# Antibody variants against an Alienimonas 2Fe-2S ferredoxin

The starting design is an antibody Fv directed at a 2Fe-2S ferredoxin from Alienimonas. All structures and binding outcomes here are computational estimates, and none has been measured.

Target sequence: MSESDDLDPKSAKKRDAAAKKAAKLRLTDAAVTVVLCADAKEAGCASASEMKASWKALRNLAKRSEKKGVRIAAVKSACVDVCKFGPLAQVHSARTAATGHGGGAWYGGCDPDTLERILAAHTEGGPEPSECRLDGGALADPDGVIDERARSDEEE

Starting design: VH: EVQLVESGGGVVQPGRSLRLSCAASEFTYINSGIHWVRQAPGKGLEWVALIFGITDLIYYADSVKGRFTISRDNSKNTLYLQMNSLRAEDTAVYYCARTVYIPDEGPLLREVWGQGTTVTVSS VL: EIVMTQSPAFMSATPGDKVNISCKASQDVYNYVNWYQQKPGEAAIFIIQEATILQPGISPRFSGSGYGTDFTLTINNIESEDAAYYFCLQWHDKSATFGGGTKVEIK

This is the structural model for those sequences.
Amino acid sequence: MSESDDLDPKSAKKRDAAAKKAAKLRLTDAAVTVVLCADAKEAGCASASEMKASWKALRNLAKRSEKKGVRIAAVKSACVDVCKFGPLAQVHSARTAATGHGGGAWYGGCDPDTLERILAAHTEGGPEPSECRLDGGALADPDGVIDERARSDEEE
Amino acid sequence: EVQLVESGGGVVQPGRSLRLSCAASEFTYINSGIHWVRQAPGKGLEWVALIFGITDLIYYADSVKGRFTISRDNSKNTLYLQMNSLRAEDTAVYYCARTVYIPDEGPLLREVWGQGTTVTVSS
Amino acid sequence: EIVMTQSPAFMSATPGDKVNISCKASQDVYNYVNWYQQKPGEAAIFIIQEATILQPGISPRFSGSGYGTDFTLTINNIESEDAAYYFCLQWHDKSATFGGGTKVEIK
Repeated sequence: MSESDDLDPKSAKKRDAAAKKAAKLRLTDAAVTVVLCADAKEAGCASASEMKASWKALRNLAKRSEKKGVRIAAVKSACVDVCKFGPLAQVHSARTAATGHGGGAWYGGCDPDTLERILAAHTEGGPEPSECRLDGGALADPDGVIDERARSDEEE
Repeated sequence: EVQLVESGGGVVQPGRSLRLSCAASEFTYINSGIHWVRQAPGKGLEWVALIFGITDLIYYADSVKGRFTISRDNSKNTLYLQMNSLRAEDTAVYYCARTVYIPDEGPLLREVWGQGTTVTVSS
Repeated sequence: EIVMTQSPAFMSATPGDKVNISCKASQDVYNYVNWYQQKPGEAAIFIIQEATILQPGISPRFSGSGYGTDFTLTINNIESEDAAYYFCLQWHDKSATFGGGTKVEIK
């Protein structure tokens, strides 16, 4: 009849808890999604203290924004080894959709004050921190199709 | 639909102060950037200041930095522009405008302007 | 501060003409440039969002183009009701900056 059918009760509980958490992390009802590269395993992008401060700031801003009715999904990711201007953030919002750039907006040097400026721009409209912007809202070299527009041979 | 009404304009001497108000007709300034724009007689538009509703960020144009202060009173649905040390070049019609990306409406920016209030700075 | 240099300052056009108004940013503002129309004695009207997006209720005779530093507002088949001042605005940095404006007259 059923061969994979019964997880013991302890495993079934773990699966259900994980599924519930994963559903929350899918975040399809968030107005803004921020992926912050703030894992300081390697000392290449920013200090552990700086990364911790930025992650705390992002979480606090998301909480404040949710109290005012705008949900921000905050996700921490592993450090991207190719950039020395950390912490890095990738942001998806109505603003990035309006520009037609499917890769979102990318920022470096995302200290607490910079994150606040980014989130204000993406939740309320208005100026963003241009000195921290890494691209025009789409990174890229999707399989070489646009490699002449944004390509940098020195990007290592 | 939000309607914005500016008030508090008038005639003042150089060096004096004035406080402008921008009142919203429907609700608090939640999820809205509100900014002030001015236009001197016979001249173009000049952006003055911006306050955000979710964060506490405030930005000023260089021409007014240190002299003008933007603030809000959520209990009255009103935004203020305190203008100190007024100069002749501050003479203008002052507009407030609400600008926001609304999450449920896709990529479109919504922007509504008031009709303006006039400030004249002269001896 | 990002400077937006708008040209021409003034133009005169005949109904049916195609009109181009240029706006040049002193640094890269990506596509974060808005366009406004203002008739004398009135508040400005938002017509083009983020370089290219036509606002609802605005005639499809208006269009915008550009990315980076060079932006253009185009009015096709211009009509007498289009006589107005036109302004670009960059909205990318810590502040926003209007261009100097273009007065368009219709003969």

Numbering runs sequentially along each chain. Heavy-chain CDR-H2 lies along the target helix carrying E116, R117 and A120, and its backbone hydrogen-bonds to target K68, E116 and E124. Light-chain CDR-L3 covers the target stretch from G125 to E131, while CDR-H3 and CDR-L1 meet the target around R95.

## Variant 1: CDR-H3 and CDR-L1

Heavy-chain Y101->R with light-chain N31->Q is predicted to leave binding about the same, and neither is kept. The tyrosine rests against target R95 and G125, whereas arginine only grazes A94 and T123. Glutamine loses the asparagine's contact with target T99. The pose shifts, and new contacts with target G125, G126 and S130 may compensate.

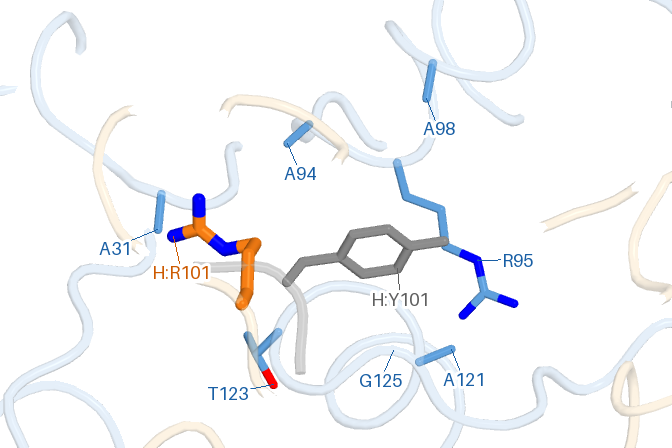
Heavy-chain Y101->R near target A94, R95, T123 and G125, with the old side chain gray, the new one orange and target residues blue. In every panel, a dashed line is a polar contact in that particular model; the description keeps to bonds found in a majority of the models.

## Variant 2: CDR-H2 and CDR-L2

Heavy-chain L57->D plus light-chain E50->A is predicted to weaken binding, so both are dropped. Originally the leucine lies against target E116 and R117, and the glutamate sits loosely by R95 and A98. The variant cannot be placed reliably. Aspartate might repel E116, while alanine removes a charge complementary to R95.

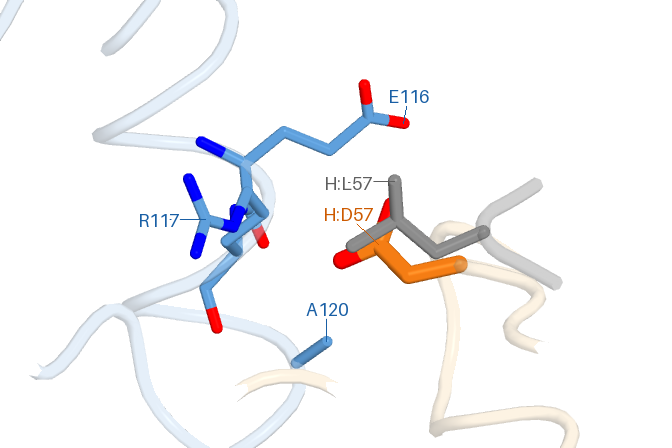
Heavy-chain L57->D, overlaid on the earlier pose, beside target E116, R117 and A120.

## Variant 3: CDR-H1, CDR-H3 and CDR-L3

For heavy-chain N31->L and P103->Y with light-chain A96->I, the predicted effect is strongly negative. The original residues touch target V70, A31 and, faintly, P127, respectively. Added bulk or the loss of proline's rigidity could be responsible, but there is no trustworthy pose to check. The starting design stays.

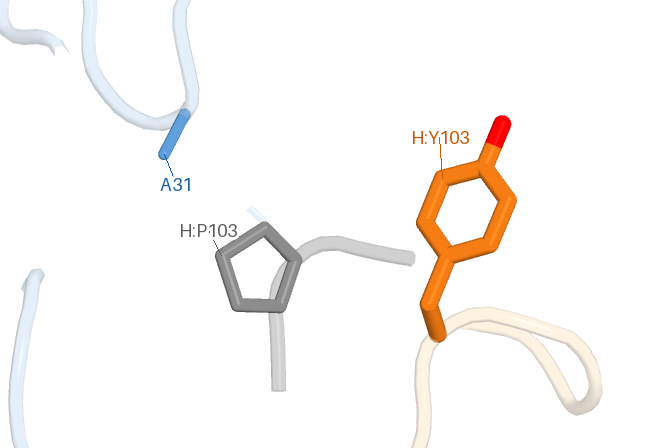
Heavy-chain P103->Y, overlaid on the earlier pose, near target A31.

## Variant 4: CDR-H2

Heavy-chain F52->M and I54->L make little predicted difference and are not retained. Methionine covers target A120 and E124 as phenylalanine does. Leucine keeps the S65 contact and the backbone hydrogen bond to E124, trading V70 and T123 for L119. These positions appear to tolerate other hydrophobic shapes.

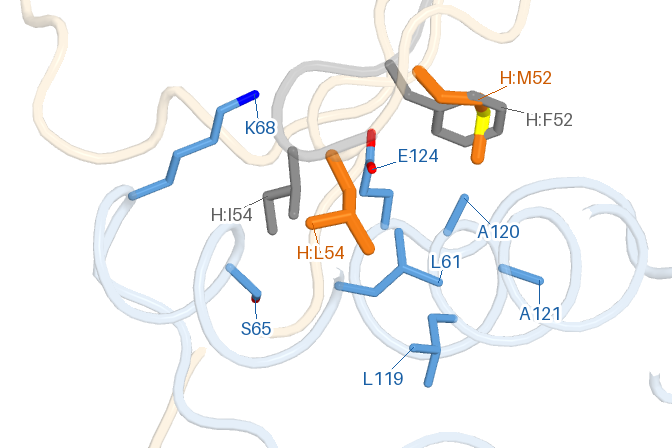
Heavy-chain I54->L and F52->M among target S65, L119, A120 and E124.

## Variant 5: CDR-H1 and CDR-H2

Predicted binding holds level with heavy-chain I30->V and G53->Q, which are set aside. Valine reaches target K68, where isoleucine has no lasting contact. Position 53 bonds to target K68 and E124 through its backbone, which probably explains why adding a side chain preserves those bonds.

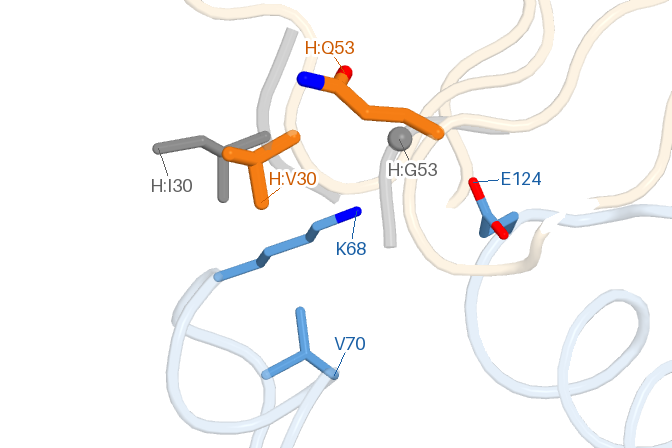
Heavy-chain G53->Q and I30->V beside target K68, V70 and E124.

## Variant 6: CDR-H2 and CDR-L1

Heavy-chain L57->E with light-chain Y32->R is predicted to impair binding severely, and both are discarded. The tyrosine normally contacts target R95 and T99 and hydrogen-bonds to R133. No dependable pose emerges, but both mutations could bring like charges together: arginine near those two arginines, and glutamate near target E116.

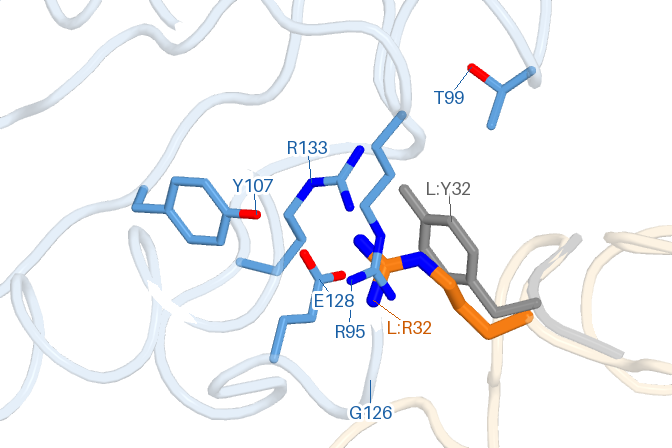
Light-chain Y32->R, overlaid on the earlier pose, near target R95, T99 and R133.

## Variant 7: CDR-H2 and CDR-H3

The predicted effect of heavy-chain T55->H and P103->R is strongly negative, so neither is kept. Threonine fits against target E116 and A120, where a histidine ring may be too large. Proline touches target A31, and replacing it could also reshape CDR-H3. The variant's placement is too uncertain to test either idea.

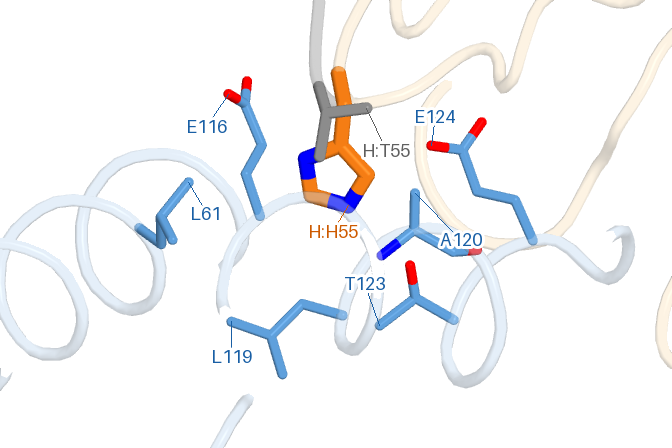
Heavy-chain T55->H, overlaid on the earlier pose, by target E116, A120 and E124.

## Variant 8: CDR-H1 and CDR-L3

Heavy-chain I30->S and S32->V with light-chain D93->R are predicted to weaken binding and are dropped. The two original heavy-chain residues have little target contact, while the aspartate hydrogen-bonds to target S130 and sits near E131. Arginine might suit E131 yet repel nearby R117, although the lack of a reliable pose leaves the cause open.

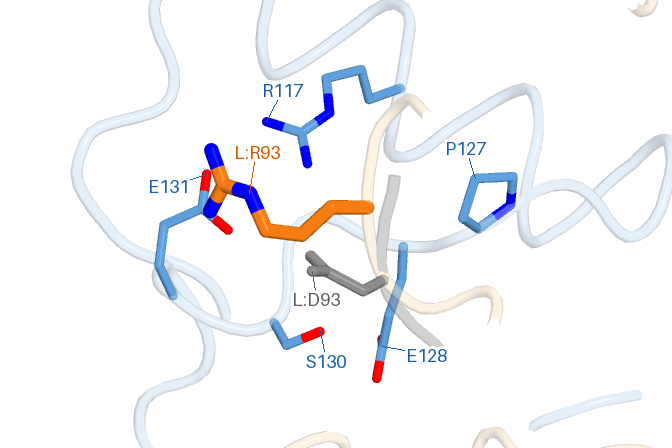
Light-chain D93->R near target R117, S130 and E131.

## Variant 9: CDR-L1 and CDR-L3

Light-chain N31->K and D93->S are predicted to strengthen binding, and this becomes the best design so far. Serine hydrogen-bonds to target R117 instead of S130, plausibly easing repulsion from E131 without adding a positive charge. Lysine leaves target T99 and sits near R133, a like charge that does not explain the gain. Elsewhere, heavy-chain G33 and T99 gain hydrogen bonds to target E124, and heavy-chain Y101 gains one to R95.

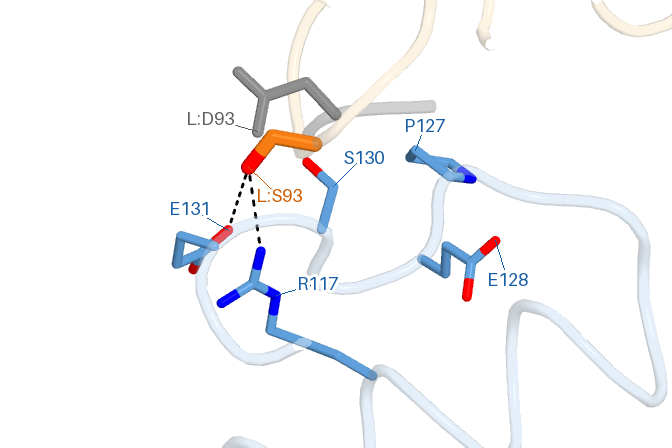
Light-chain D93->S near target R117, S130 and E131.

## Variant 10: CDR-H2 and CDR-H3

With heavy-chain D56->L and Y101->W, predicted binding is about level with variant 9, which stays. Leucine lies against target R64 and K68, giving up a salt bridge to R64 but also an unfavorable closeness to E116. Tryptophan loses the hydrogen bond to target R95 and spreads onto A94 and T123. In the shifted pose, gains and losses seem to cancel.

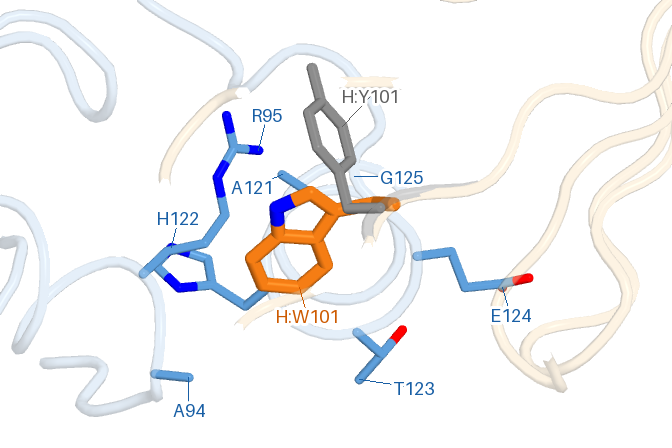
Heavy-chain Y101->W, with the old binder overlaid on the new pose, among target A94, R95, T123 and G125.

## Variant 11: CDR-H3 and CDR-L3

Heavy-chain P107->G plus light-chain H92->G is predicted to improve binding, and both are carried forward. Proline's contacts with target R95 and A98 dwindle, and the backbone bond from position 92 to target S130 disappears. The glycines make little contact themselves, so their flexibility may help by letting the Fv resettle. In the new pose, heavy-chain T55 meets target L119 and hydrogen-bonds to E124, while heavy-chain D56 switches its salt bridge from R64 to K68.

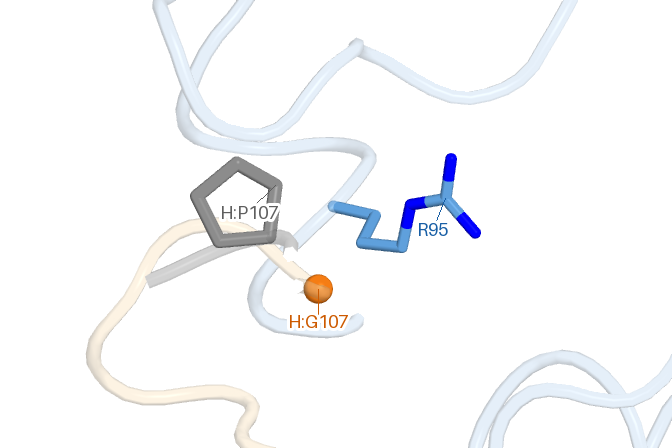
Heavy-chain P107->G, with the old binder overlaid on the new pose, beside target R95.

## Variant 12: CDR-H3 and CDR-L3

Heavy-chain E105->P and light-chain S93->Y have an essentially neutral predicted effect, leaving variant 11 in place. Proline loses a faint contact with target P142. Serine by now only brushes target R117 and P127, and tyrosine reaches E131 instead. That gain may be offset by the loss of light-chain Y32's hydrogen bond to target E128.

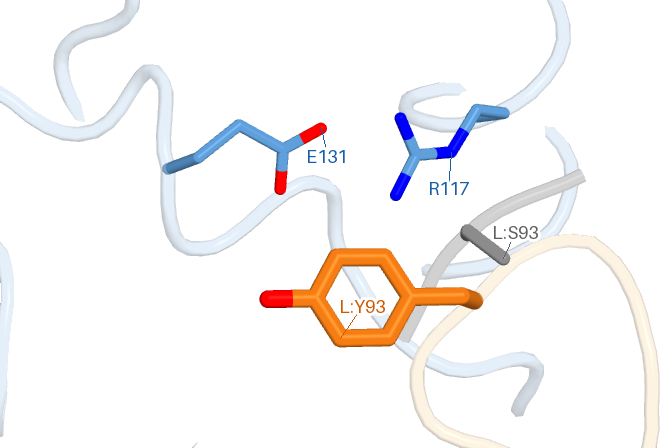
Light-chain S93->Y near target R117 and E131.

## Variant 13: CDR-H2, CDR-H3 and CDR-L2

The predicted effect of heavy-chain G53->F and I102->L with light-chain I53->T is positive, making this the best design so far. Phenylalanine preserves the backbone bonds to target K68 and E124, and position 102 remains without a stable contact. Threonine keeps isoleucine's contact with target P142 but not D141. The benefit may be indirect, as heavy-chain Y101 now hydrogen-bonds to the backbone of target H122, and the heavy-chain G106 backbone to R95. No single mutation can be credited.

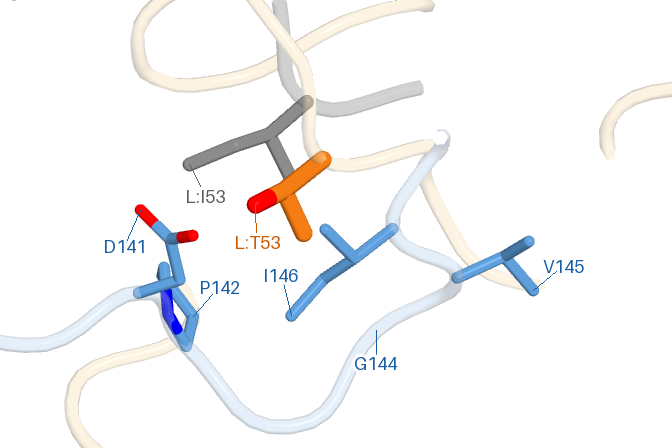
Light-chain I53->T beside target D141 and P142.

## Variant 14: CDR-H2

Heavy-chain T55->V and Y59->F are predicted to weaken binding sharply and are not kept. Each removes a hydroxyl. Valine still touches target L119 and A120 but loses both of threonine's hydrogen bonds to E124. Phenylalanine loses only slight contacts with target R117 and P127, so position 55 is the likelier cause. The pose also shifts, and heavy-chain Y101 leaves target H122.

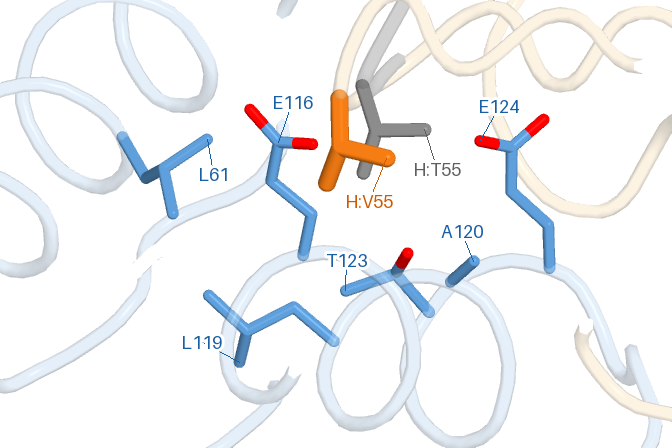
Heavy-chain T55->V beside target L119, A120 and E124.

## Variant 15: CDR-H2 and CDR-H3

Together, heavy-chain F53->W, Y101->Q and G106->F are predicted to impair binding greatly, so variant 13 stays. Tryptophan retains the backbone bonds at position 53. Tyrosine spans target R95 and H122 through G125, whereas glutamine only skims A94. Phenylalanine at 106 touches A94 but forfeits the backbone bond to R95. The two CDR-H3 losses probably matter most.

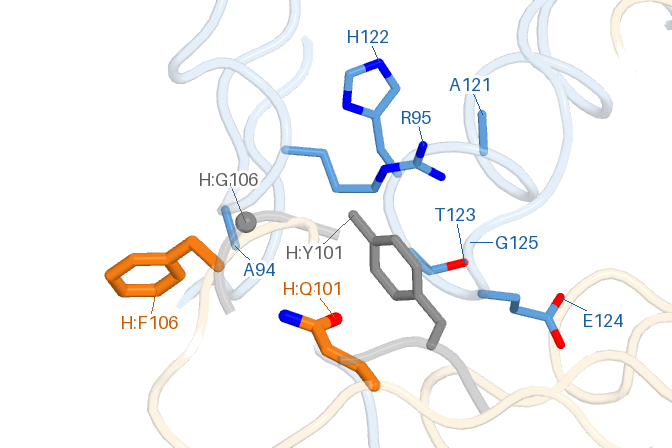
Heavy-chain Y101->Q and G106->F near target A94, R95 and H122 through G125.

## Variant 16: CDR-H2 and CDR-H3

Heavy-chain L57->I and L109->M leave predicted binding much as it is, and neither is retained. Isoleucine contacts target E116 just as leucine does, and methionine firms up a slight contact with target G125. Both swaps conserve hydrophobic character, which may be why so little changes.

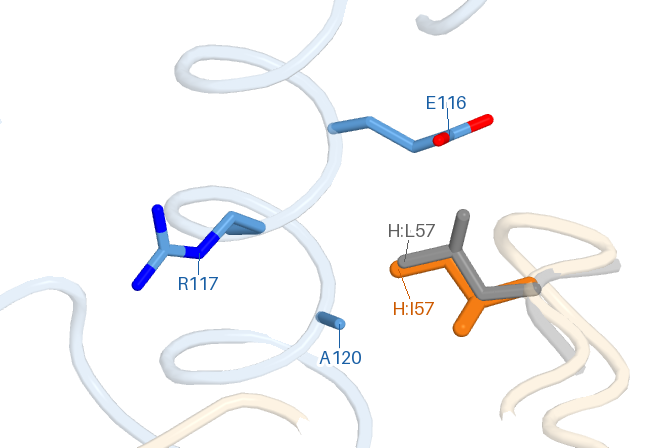
Heavy-chain L57->I beside target E116, R117 and A120.

## The best design and what the target favors

Variant 13 is the best overall, with much stronger predicted binding than the start and a moderately confident modelled interface. It carries heavy-chain G53->F, I102->L and P107->G, and light-chain N31->K, I53->T, H92->G and D93->S.

Final design: VH: EVQLVESGGGVVQPGRSLRLSCAASEFTYINSGIHWVRQAPGKGLEWVALIFFITDLIYYADSVKGRFTISRDNSKNTLYLQMNSLRAEDTAVYYCARTVYLPDEGGLLREVWGQGTTVTVSS VL: EIVMTQSPAFMSATPGDKVNISCKASQDVYKYVNWYQQKPGEAAIFIIQEATTLQPGISPRFSGSGYGTDFTLTINNIESEDAAYYFCLQWGSKSATFGGGTKVEIK

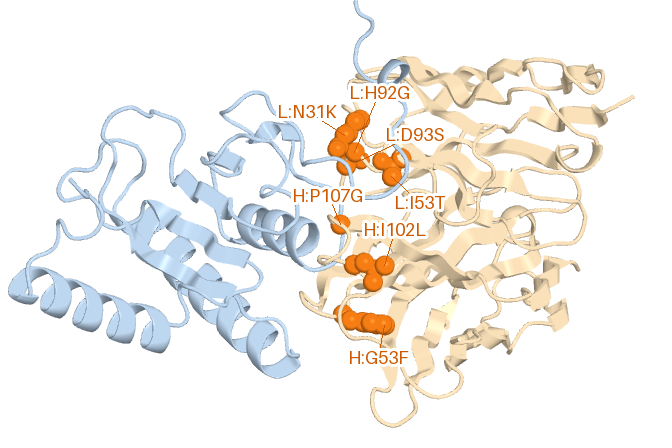
The final complex, with the target pale blue, the binder pale orange and side chains that differ from the start as orange spheres.

The predictions favor an interface centered on target E124, held by the backbone of heavy-chain positions 53 to 55 and a small hydroxyl side chain at 55. Hydrophobic residues suit heavy-chain 52, 54 and 57, and heavy-chain D56 pairs with target K68. In the final pose, heavy-chain 101 calls for a broad aromatic ring between target R95 and H122, with glycine at 106 bonding to R95.

On the light chain, W91 covers target G126 and P127, Y32 bonds to E128, and E50 and K31 form salt bridges with R95 and D141. The predictions also favor glycine at heavy-chain 107 and light-chain 92, tested as a pair, and an uncharged residue at light-chain 93.

Mutations to avoid include acids at heavy-chain 57, histidine or valine at heavy-chain 55, bulky replacements for heavy-chain P103 or G106, and arginine at light-chain 32 or 93. Each appears only alongside other mutations, so these cautions remain inferences from the predictions.